Biochemist: Our target is a bacterial cupin type-2 domain-containing protein, and our binder an antibody Fv.

Target: MKIISLSEYQQFSSEKMKKNNIFQTERFFCDVYCFEPGQEQKGHIHGEQDKVYLVLEGQGTFQVGAEKQVLGPGQGTMAPAGEEHGVKNHTNQRLKVLVFVAPNP

Starting design: VH: QVQLEQSGAEVKKPGSSVKVSCKASGPNPVIGEISWVRQAPGQGLEWMGRILAVIGKENYAQKFQGRVTFTADKSTATSYMELRSLKSEDTAVYYCARLTRLSEGWAFLVWGLGTTVTVSS VL: DIVMTQSPLSLPVIPGEPASISCRSSQSLVDGDGDNLLDWYLQKPGQSPQLLIYLASNRASGVPDRFSGSGSGTDFTLTISRVEAEDVGVYYCLQLLQYDHLTFGGGTKLEIK

The two are predicted to dock like this:
């Protein structure tokens, strides 16, 4: 049984948002995305993946398709495969987002 | 770590087909996303296409569209590349490579040893 | 298609000296995360390709630290700070921005003088 502590997976970078991998199998991966103020993440590494976002701390602007919404702690959304999606930390506070992606390539 | 075991060398006549296998081995083997890459004698690497067996998705480079088919058998953790209507220009070493998630991104960490296909004429 | 152009085609080097290999793409390789989706591979004589660098600058596990990658957008460089005899082979860059149509550079053959 692999047990993790989220505090070990919350690194930030001043250059761009940081992806901290927690778990990975052939079927999925699970990361914490960490955003300094103003950082963002957009796009598809693979257009066949579903991506789930769950906000752990802070607030950010989330896009799925043509829709944009501000989400905070305890809120989440899902970007189905093929949908344009992104996250922007529009605030002056740090943003931490738990992310699940399936399938893993 | 996972290894990719490819089938042995093949000698074929023009107009025939070849089917190369790529078996994932090791503890708990799974197919993953497999790309097929070929290399003609003295030439560079050429991407042929990929298969993501988990969702049944394939993409082929335009040059091979209509002549190549990728399949997979999940029960044996084996991917297959079939190239039809062989020509002498198809003489090459054929590699399978697995796209692997690394700490920061994806890359082809694991490669098969290659399968030599010779098309005489 | 994204065209990948490597230079030089052949690179003779004296052991112990540095080497530099260029890779240029016909369009930016920056994805939506700000990552440069470019890999470097080495194919030693008689072997399969092996990963050296991913995301333009990240060294794969077990790759000696004399190898480094740099660049962004359309211009990328692989640098070997001190070439050793074991570094002989053909170096390829690969773009992964188009996940459904990957393209390799033409290759750079590194040789010992």
């Amino acid at each position: 049984m692999k047990i993790i502590s989220l505090s070990e997976y919350q690194q930030f970078s001043s250059e761009k948002m940081k992806k901290n991998n927690i778990f990975q199998t052939e079927r999925f991966f699970c990361d914490v995305y960490c955003f300094e103020p103003g950082q963002e993440q957009k796009g598809h590494i693979h257009g066949e993946q579903d991506k789930v976002y769950l906000v752990l701390e802070g607030q950010g602007t989330f896009q799925v398709g043509a829709e944009k919404q501000v989400l905070g702690p305890g809120q989440g959304t899902m970007a189905p495969a093929g949908e344009e999606h992104g996250v922007k930390n529009h605030t002056n506070q740090r943003l931490k987002v738990l992310v699940f992606v399936a399938p893993n390539p | 770590q996972v290894q990719l075991e490819q089938s042995g060398a093949e000698v074929k006549k023009p107009g025939s087909s070849v089917k190369v296998s790529c078996k994932a081995s090791g503890p708990n083997p799974v197919i993953g996303e497999i790309s097929w890459v070929r290399q003609a004698p003295g030439q560079g690497l050429e991407w042929m296409g990929r298969i993501l067996a988990v969702i049944g998705k394939e993409n082929y480079a335009q040059k091979f569209q209509g002549r190549v088919t990728f399949t997979a058998d999940k029960s044996t953790a084996t991917s297959y590349m079939e190239l039809r209507s062989l020509k002498s220009e198809d003489t090459a070493v054929y590699y399978c490579a697995r796209l692997t998630r690394l700490s920061e991104g994806w890359a082809f960490l694991v490669w098969g040893l290659g399968t030599t296909v010779t098309v005489s004429s | 298609d994204i065209v990948m152009t490597q230079s030089p085609l052949s690179l003779p080097v004296i052991p112990g000296e540095p080497a530099s290999i260029s890779c240029r793409s016909s369009q930016s390789l920056v994805d939506g995360d700000g990552d440069n989706l470019l890999d470097w591979y080495l194919q030693k004589p008689g072997q399969s390709p092996q990963l050296l660098i991913y995301l333009a600058s990240n060294r794969a596990s077990g790759v000696p630290d004399r190898f480094s990658g740099s660049g962004s957008g359309t211009d990328f460089t692989l640098t070997i700070s001190r070439v050793e005899a074991e570094d002989v082979g053909v170096y390829y860059c690969l773009q992964l921005l188009q996940y459904d149509h990957l393209t390799f550079g033409g290759g750079t053959k590194l040789e010992i003088k």

How does it sit?

Structural biologist: Numbering each chain sequentially, heavy-chain Arg50, Arg101 and Glu104 pair with target Glu48, Asp31 and Lys18. Heavy-chain Trp106 lies against target Phe29 and Pro105, while light-chain Asp33 and Asp35 meet target Lys19 and Lys16. All structures and outcomes here are model predictions, plausible but unmeasured.

Biochemist: Do heavy-chain Arg50→Ser and Arg101→Thr make it stickier?

Structural biologist: No, less sticky, by prediction. The model cannot place this variant reliably. Neither short, neutral side chain could replace the salt bridges to target Glu48 and Asp31, a likely cause. The starting design remains the incumbent, our best so far.

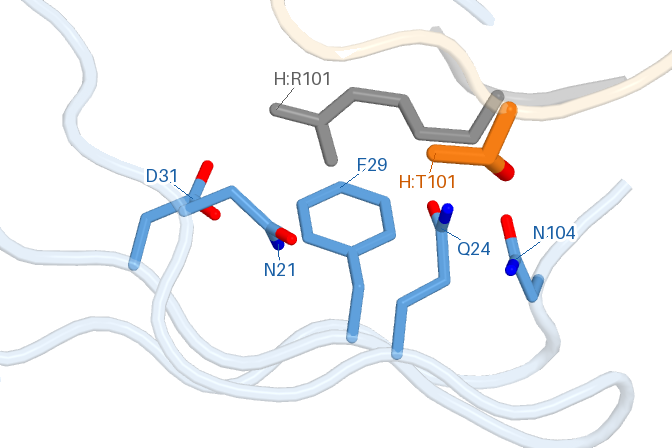
Heavy-chain Arg101→Thr, overlaid on the earlier pose near target Gln24, Phe29 and Asp31, with the old side chain gray, the new orange and the target blue. Throughout, dashed lines are the polar contacts of just the one model drawn; the text goes by what most predictions agree on, which may be fewer bonds.

Biochemist: Would a variant with heavy-chain Val30→Thr and light-chain His101→Arg beat the incumbent?

Structural biologist: Most likely, yes, and both carry forward. Threonine touches target Glu26 as valine did, and neither light-chain residue holds a steady contact, so the contacts leave the gain unexplained.

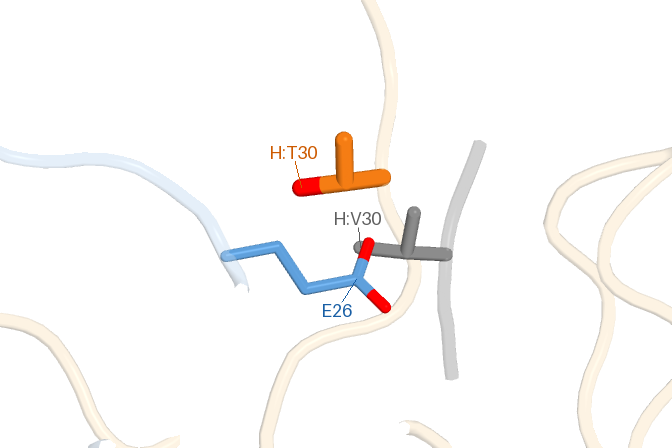
Heavy-chain Val30→Thr beside target Glu26.

Biochemist: Do heavy-chain Glu33→Thr and light-chain Tyr99→His bring stronger binding?

Structural biologist: Yes, much stronger in the model, and both are kept. Glutamate only grazed target Pro105, whereas threonine nestles against it and hydrogen-bonds to its backbone. Histidine gives up tyrosine's contact with target His46. The new bond is a plausible cause, though the changes came together.

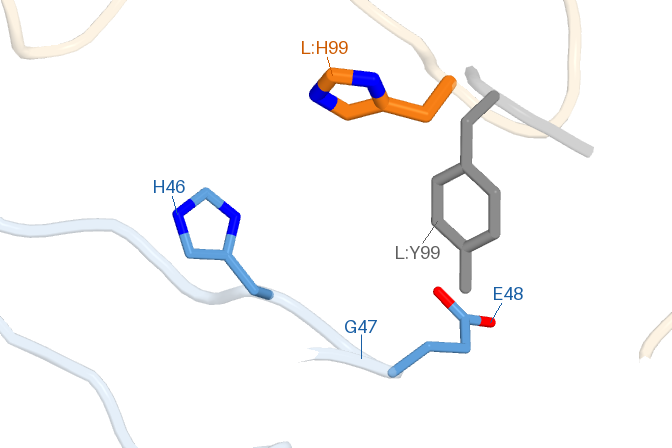
Light-chain Tyr99→His near target His46, Gly47 and Glu48.

Biochemist: What would you anticipate from heavy-chain Arg101→Asp with light-chain Asp33→Glu?

Structural biologist: A steep predicted decline. No reliable pose emerges. An acid replacing the arginine would probably repel target Asp31, and the longer glutamate might disturb the pairing with target Lys19.

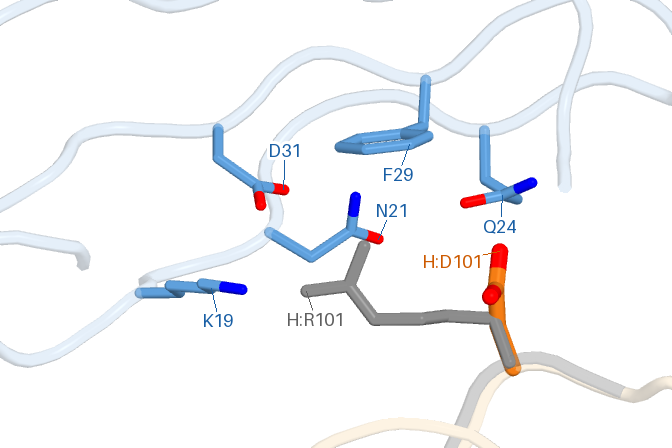
Heavy-chain Arg101→Asp, overlaid on the earlier pose near target Asn21, Gln24 and Asp31.

Biochemist: True or false: heavy-chain Val54→Asn with Trp106→Ile weakens binding.

Structural biologist: True, it is predicted to become far weaker. Tryptophan spanned target Gln24, Phe29, Asn104 and Pro105; isoleucine merely brushes the proline, apparently too small for that surface. Asparagine also loses valine's contact with target Arg27.

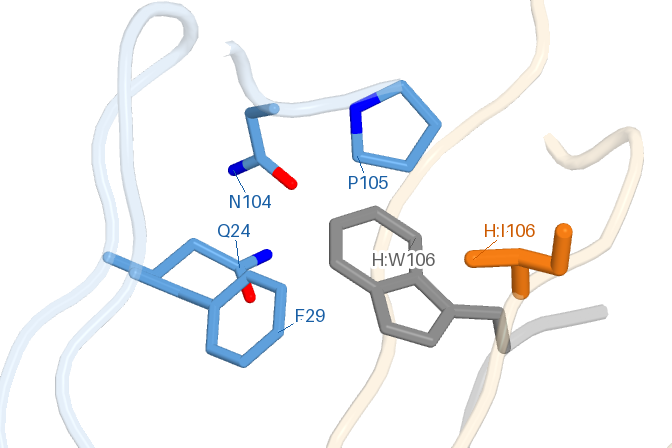
Heavy-chain Trp106→Ile with target Gln24, Phe29, Asn104 and Pro105.

Biochemist: With heavy-chain Arg101→Lys and light-chain Asp33→Arg, should we expect improvement?

Structural biologist: No, expect a large decline. Lysine keeps the charge but loses the salt bridge to target Asp31, perhaps lacking arginine's reach. The light-chain arginine trades a salt bridge for likely repulsion from target Lys16 and Lys19.

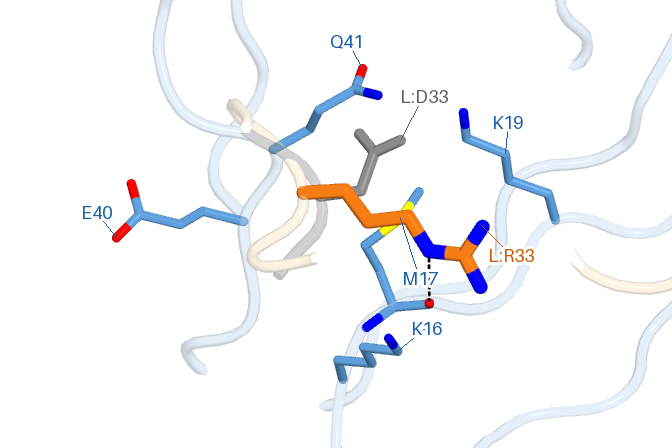
Light-chain Asp33→Arg near target Lys16, Met17, Lys19 and Gln41.

Biochemist: Do heavy-chain Thr30→Arg and Trp106→Lys make it stickier?

Structural biologist: No, the model has it less sticky. Arginine still touches target Glu26, but lysine replaces the ring's broad contact with a positive charge near target Lys19. The pose shifts, and heavy-chain Thr33 and Leu99 let go of target Pro105.

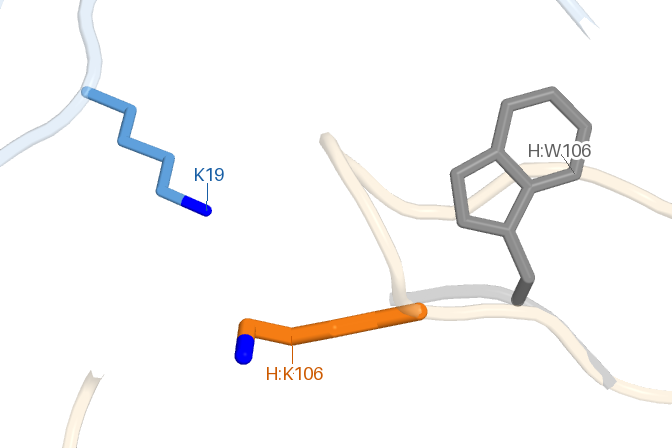
Heavy-chain Trp106→Lys near target Lys19, with the old binder overlaid on the new pose.

Biochemist: Would heavy-chain Thr33→Ile with Ile55→Asn beat the incumbent?

Structural biologist: Probably not; it should fall far short. The new isoleucine touches target Pro105 but has no hydroxyl to bond with its backbone. Asparagine gains a hydrogen bond to target Glu48 while losing contact with target Pro103. Either loss could matter.

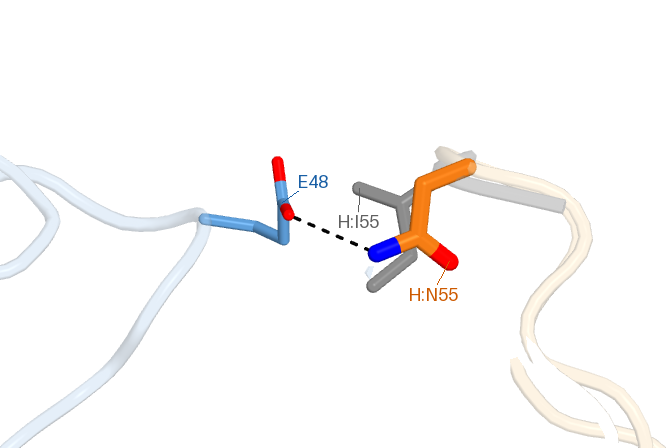
Heavy-chain Ile55→Asn beside target Glu48, with the old binder overlaid on the new pose.

Biochemist: Do light-chain Gly32→Ala and Asp33→Pro strengthen binding?

Structural biologist: No, predicted binding matches the incumbent, which stays. Alanine keeps the backbone bond to target Lys42 and adds contact with target His44. Proline still touches target Lys19 and Gln41 but forfeits aspartate's bonds to them. Those bonds may be dispensable, or the added packing may compensate.

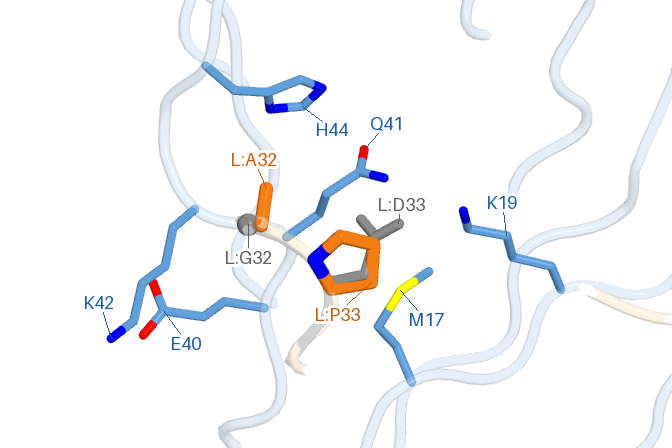
Light-chain Gly32→Ala and Asp33→Pro near target Lys19, Gln41, Lys42 and His44.

Biochemist: What would you anticipate from light-chain Gly32→Asp with Asp35→Asn?

Structural biologist: Essentially no predicted difference, so neither is kept. The new aspartate hydrogen-bonds to target Gln41 and His44, while asparagine reduces the salt bridge with target Lys16 to a hydrogen bond. Gains and losses may cancel.

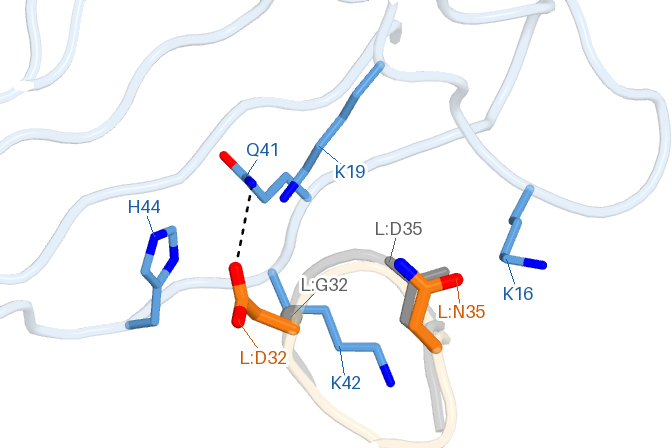
Light-chain Gly32→Asp and Asp35→Asn near target Lys16, Gln41 and His44.

Biochemist: True or false: heavy-chain Leu52→Ile with light-chain His99→Tyr weakens binding.

Structural biologist: False, it is predicted to bind more strongly, and both carry forward. Leucine hardly reached the target, whereas isoleucine, branching nearer the backbone, rests against target Glu48 and Pro103. The restored tyrosine meets target Pro105, and heavy-chain Glu104 gains backbone bonds with target Lys19. A closer fit probably outweighs losing heavy-chain Arg50's salt bridge.

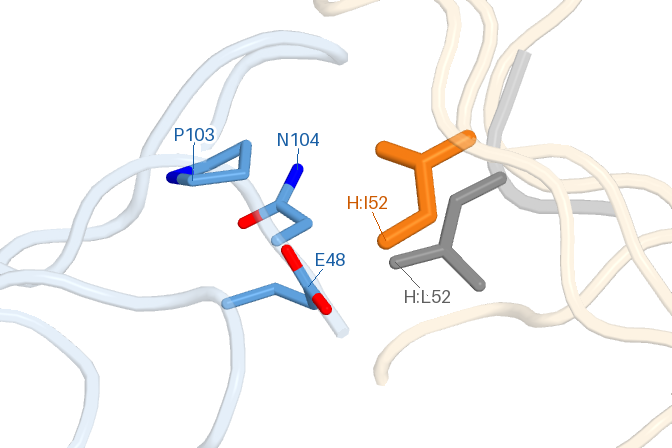
Heavy-chain Leu52→Ile near target Glu48, Pro103 and Asn104.

Biochemist: With heavy-chain Thr33→Trp and light-chain Gly32→Tyr, should we expect improvement?

Structural biologist: No, expect a sharp decline. Tyrosine adds contacts with target Gln41, His44 and His46, but tryptophan loses the hydrogen bond to target Pro105, and heavy-chain Ile52 comes away from the target. The bulky rings may prevent close seating.

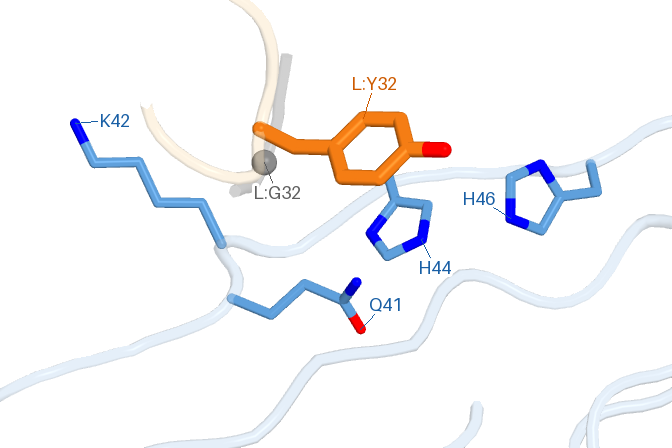
Light-chain Gly32→Tyr near target Gln41, Lys42, His44 and His46.

Biochemist: Do heavy-chain Arg50→Lys and Arg98→Lys make it stickier?

Structural biologist: No, about equally sticky in the model, so the incumbent stands. Both arginines were marginal contacts by now. Heavy-chain Lys98 gains a salt bridge to target Glu26, but light-chain Asp33 loses its hydrogen bond to target Gln41, possibly offsetting it.

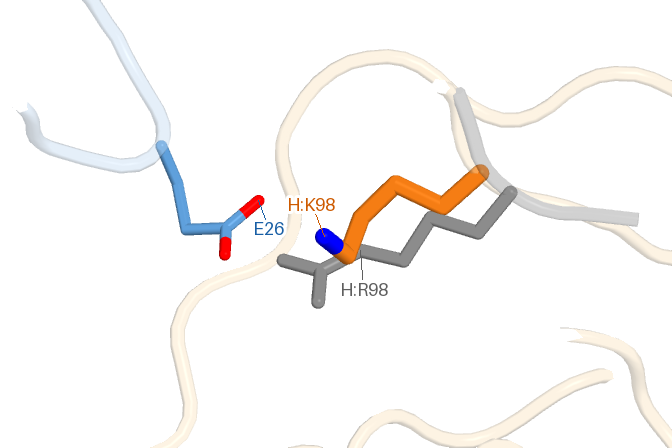
Heavy-chain Arg98→Lys beside target Glu26.

Biochemist: Would heavy-chain Trp106→Ser with light-chain Tyr99→Trp beat the incumbent?

Structural biologist: Probably not; it should fall well short. The new tryptophan keeps contact with target Pro105 and adds a hydrogen bond to target His46, but serine makes no lasting contact. Vacating the surface around target Phe29 seems the likelier cost.

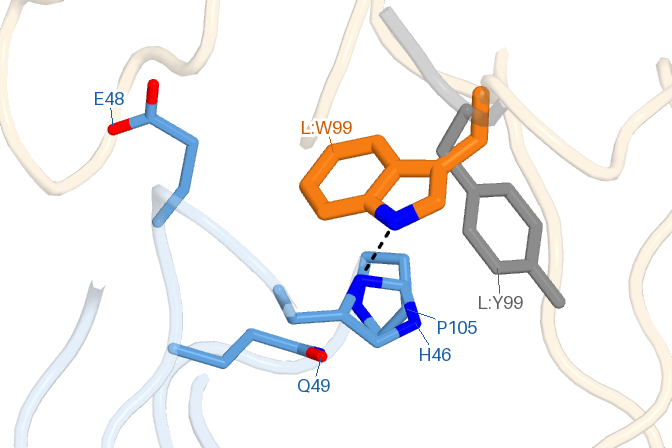
Light-chain Tyr99→Trp near target His46, Glu48, Gln49 and Pro105.

Biochemist: Do heavy-chain Arg50→Leu and light-chain Gly34→Lys bring stronger binding?

Structural biologist: No, predicted binding weakens. Leucine loses arginine's faint contacts. Lysine lies against target Lys16, which glycine only skimmed, bringing like charges together. Heavy-chain Glu104 also loses its backbone bonds with target Lys19, which may contribute.

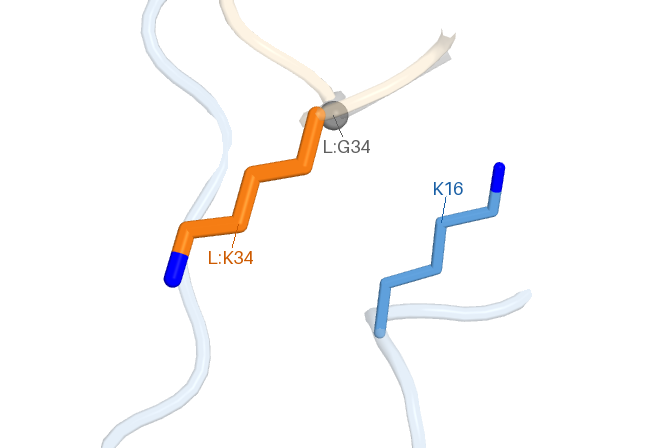
Light-chain Gly34→Lys beside target Lys16.

Biochemist: Which design comes out best, and what does this target want?

Structural biologist: The one carrying heavy-chain Val30→Thr, Glu33→Thr and Leu52→Ile with light-chain His101→Arg. Its interface is confidently modelled, and its predicted binding far exceeds the starting design's.

Final design: VH: QVQLEQSGAEVKKPGSSVKVSCKASGPNPTIGTISWVRQAPGQGLEWMGRIIAVIGKENYAQKFQGRVTFTADKSTATSYMELRSLKSEDTAVYYCARLTRLSEGWAFLVWGLGTTVTVSS VL: DIVMTQSPLSLPVIPGEPASISCRSSQSLVDGDGDNLLDWYLQKPGQSPQLLIYLASNRASGVPDRFSGSGSGTDFTLTISRVEAEDVGVYYCLQLLQYDRLTFGGGTKLEIK

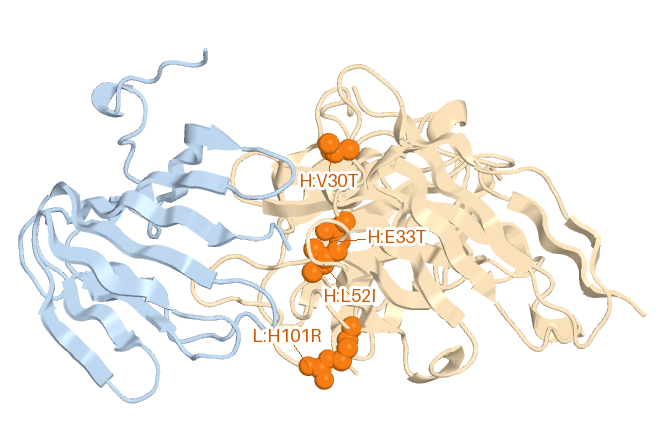
The final complex, target pale blue and binder pale orange, with side chains that differ from the start as orange spheres.

Structural biologist: Every step paired two changes, so individual roles are inferred. The predictions favor surrounding target Pro103 to Pro105 with a small hydrogen-bond donor, heavy-chain Thr33, and nonpolar side chains: heavy-chain Ile52, Ile55 and Leu99, plus light-chain Tyr99. They also favor heavy-chain Trp106's broad ring against target Phe29 and Pro105, and heavy-chain Arg101 facing target Asp31. Every variant replacing either fares worse.

Target Lys16, Lys18 and Lys19 suit acids, namely heavy-chain Glu104 and light-chain Asp33 and Asp35, although some neutral light-chain replacements appear tolerable. Light-chain position 32 keeps its backbone bond to target Lys42 and seems to accept small residues. The predictions argue against positive charge beside those lysines, against bulk without a hydroxyl at heavy-chain position 33, and against gaining peripheral contacts at the expense of the central ones.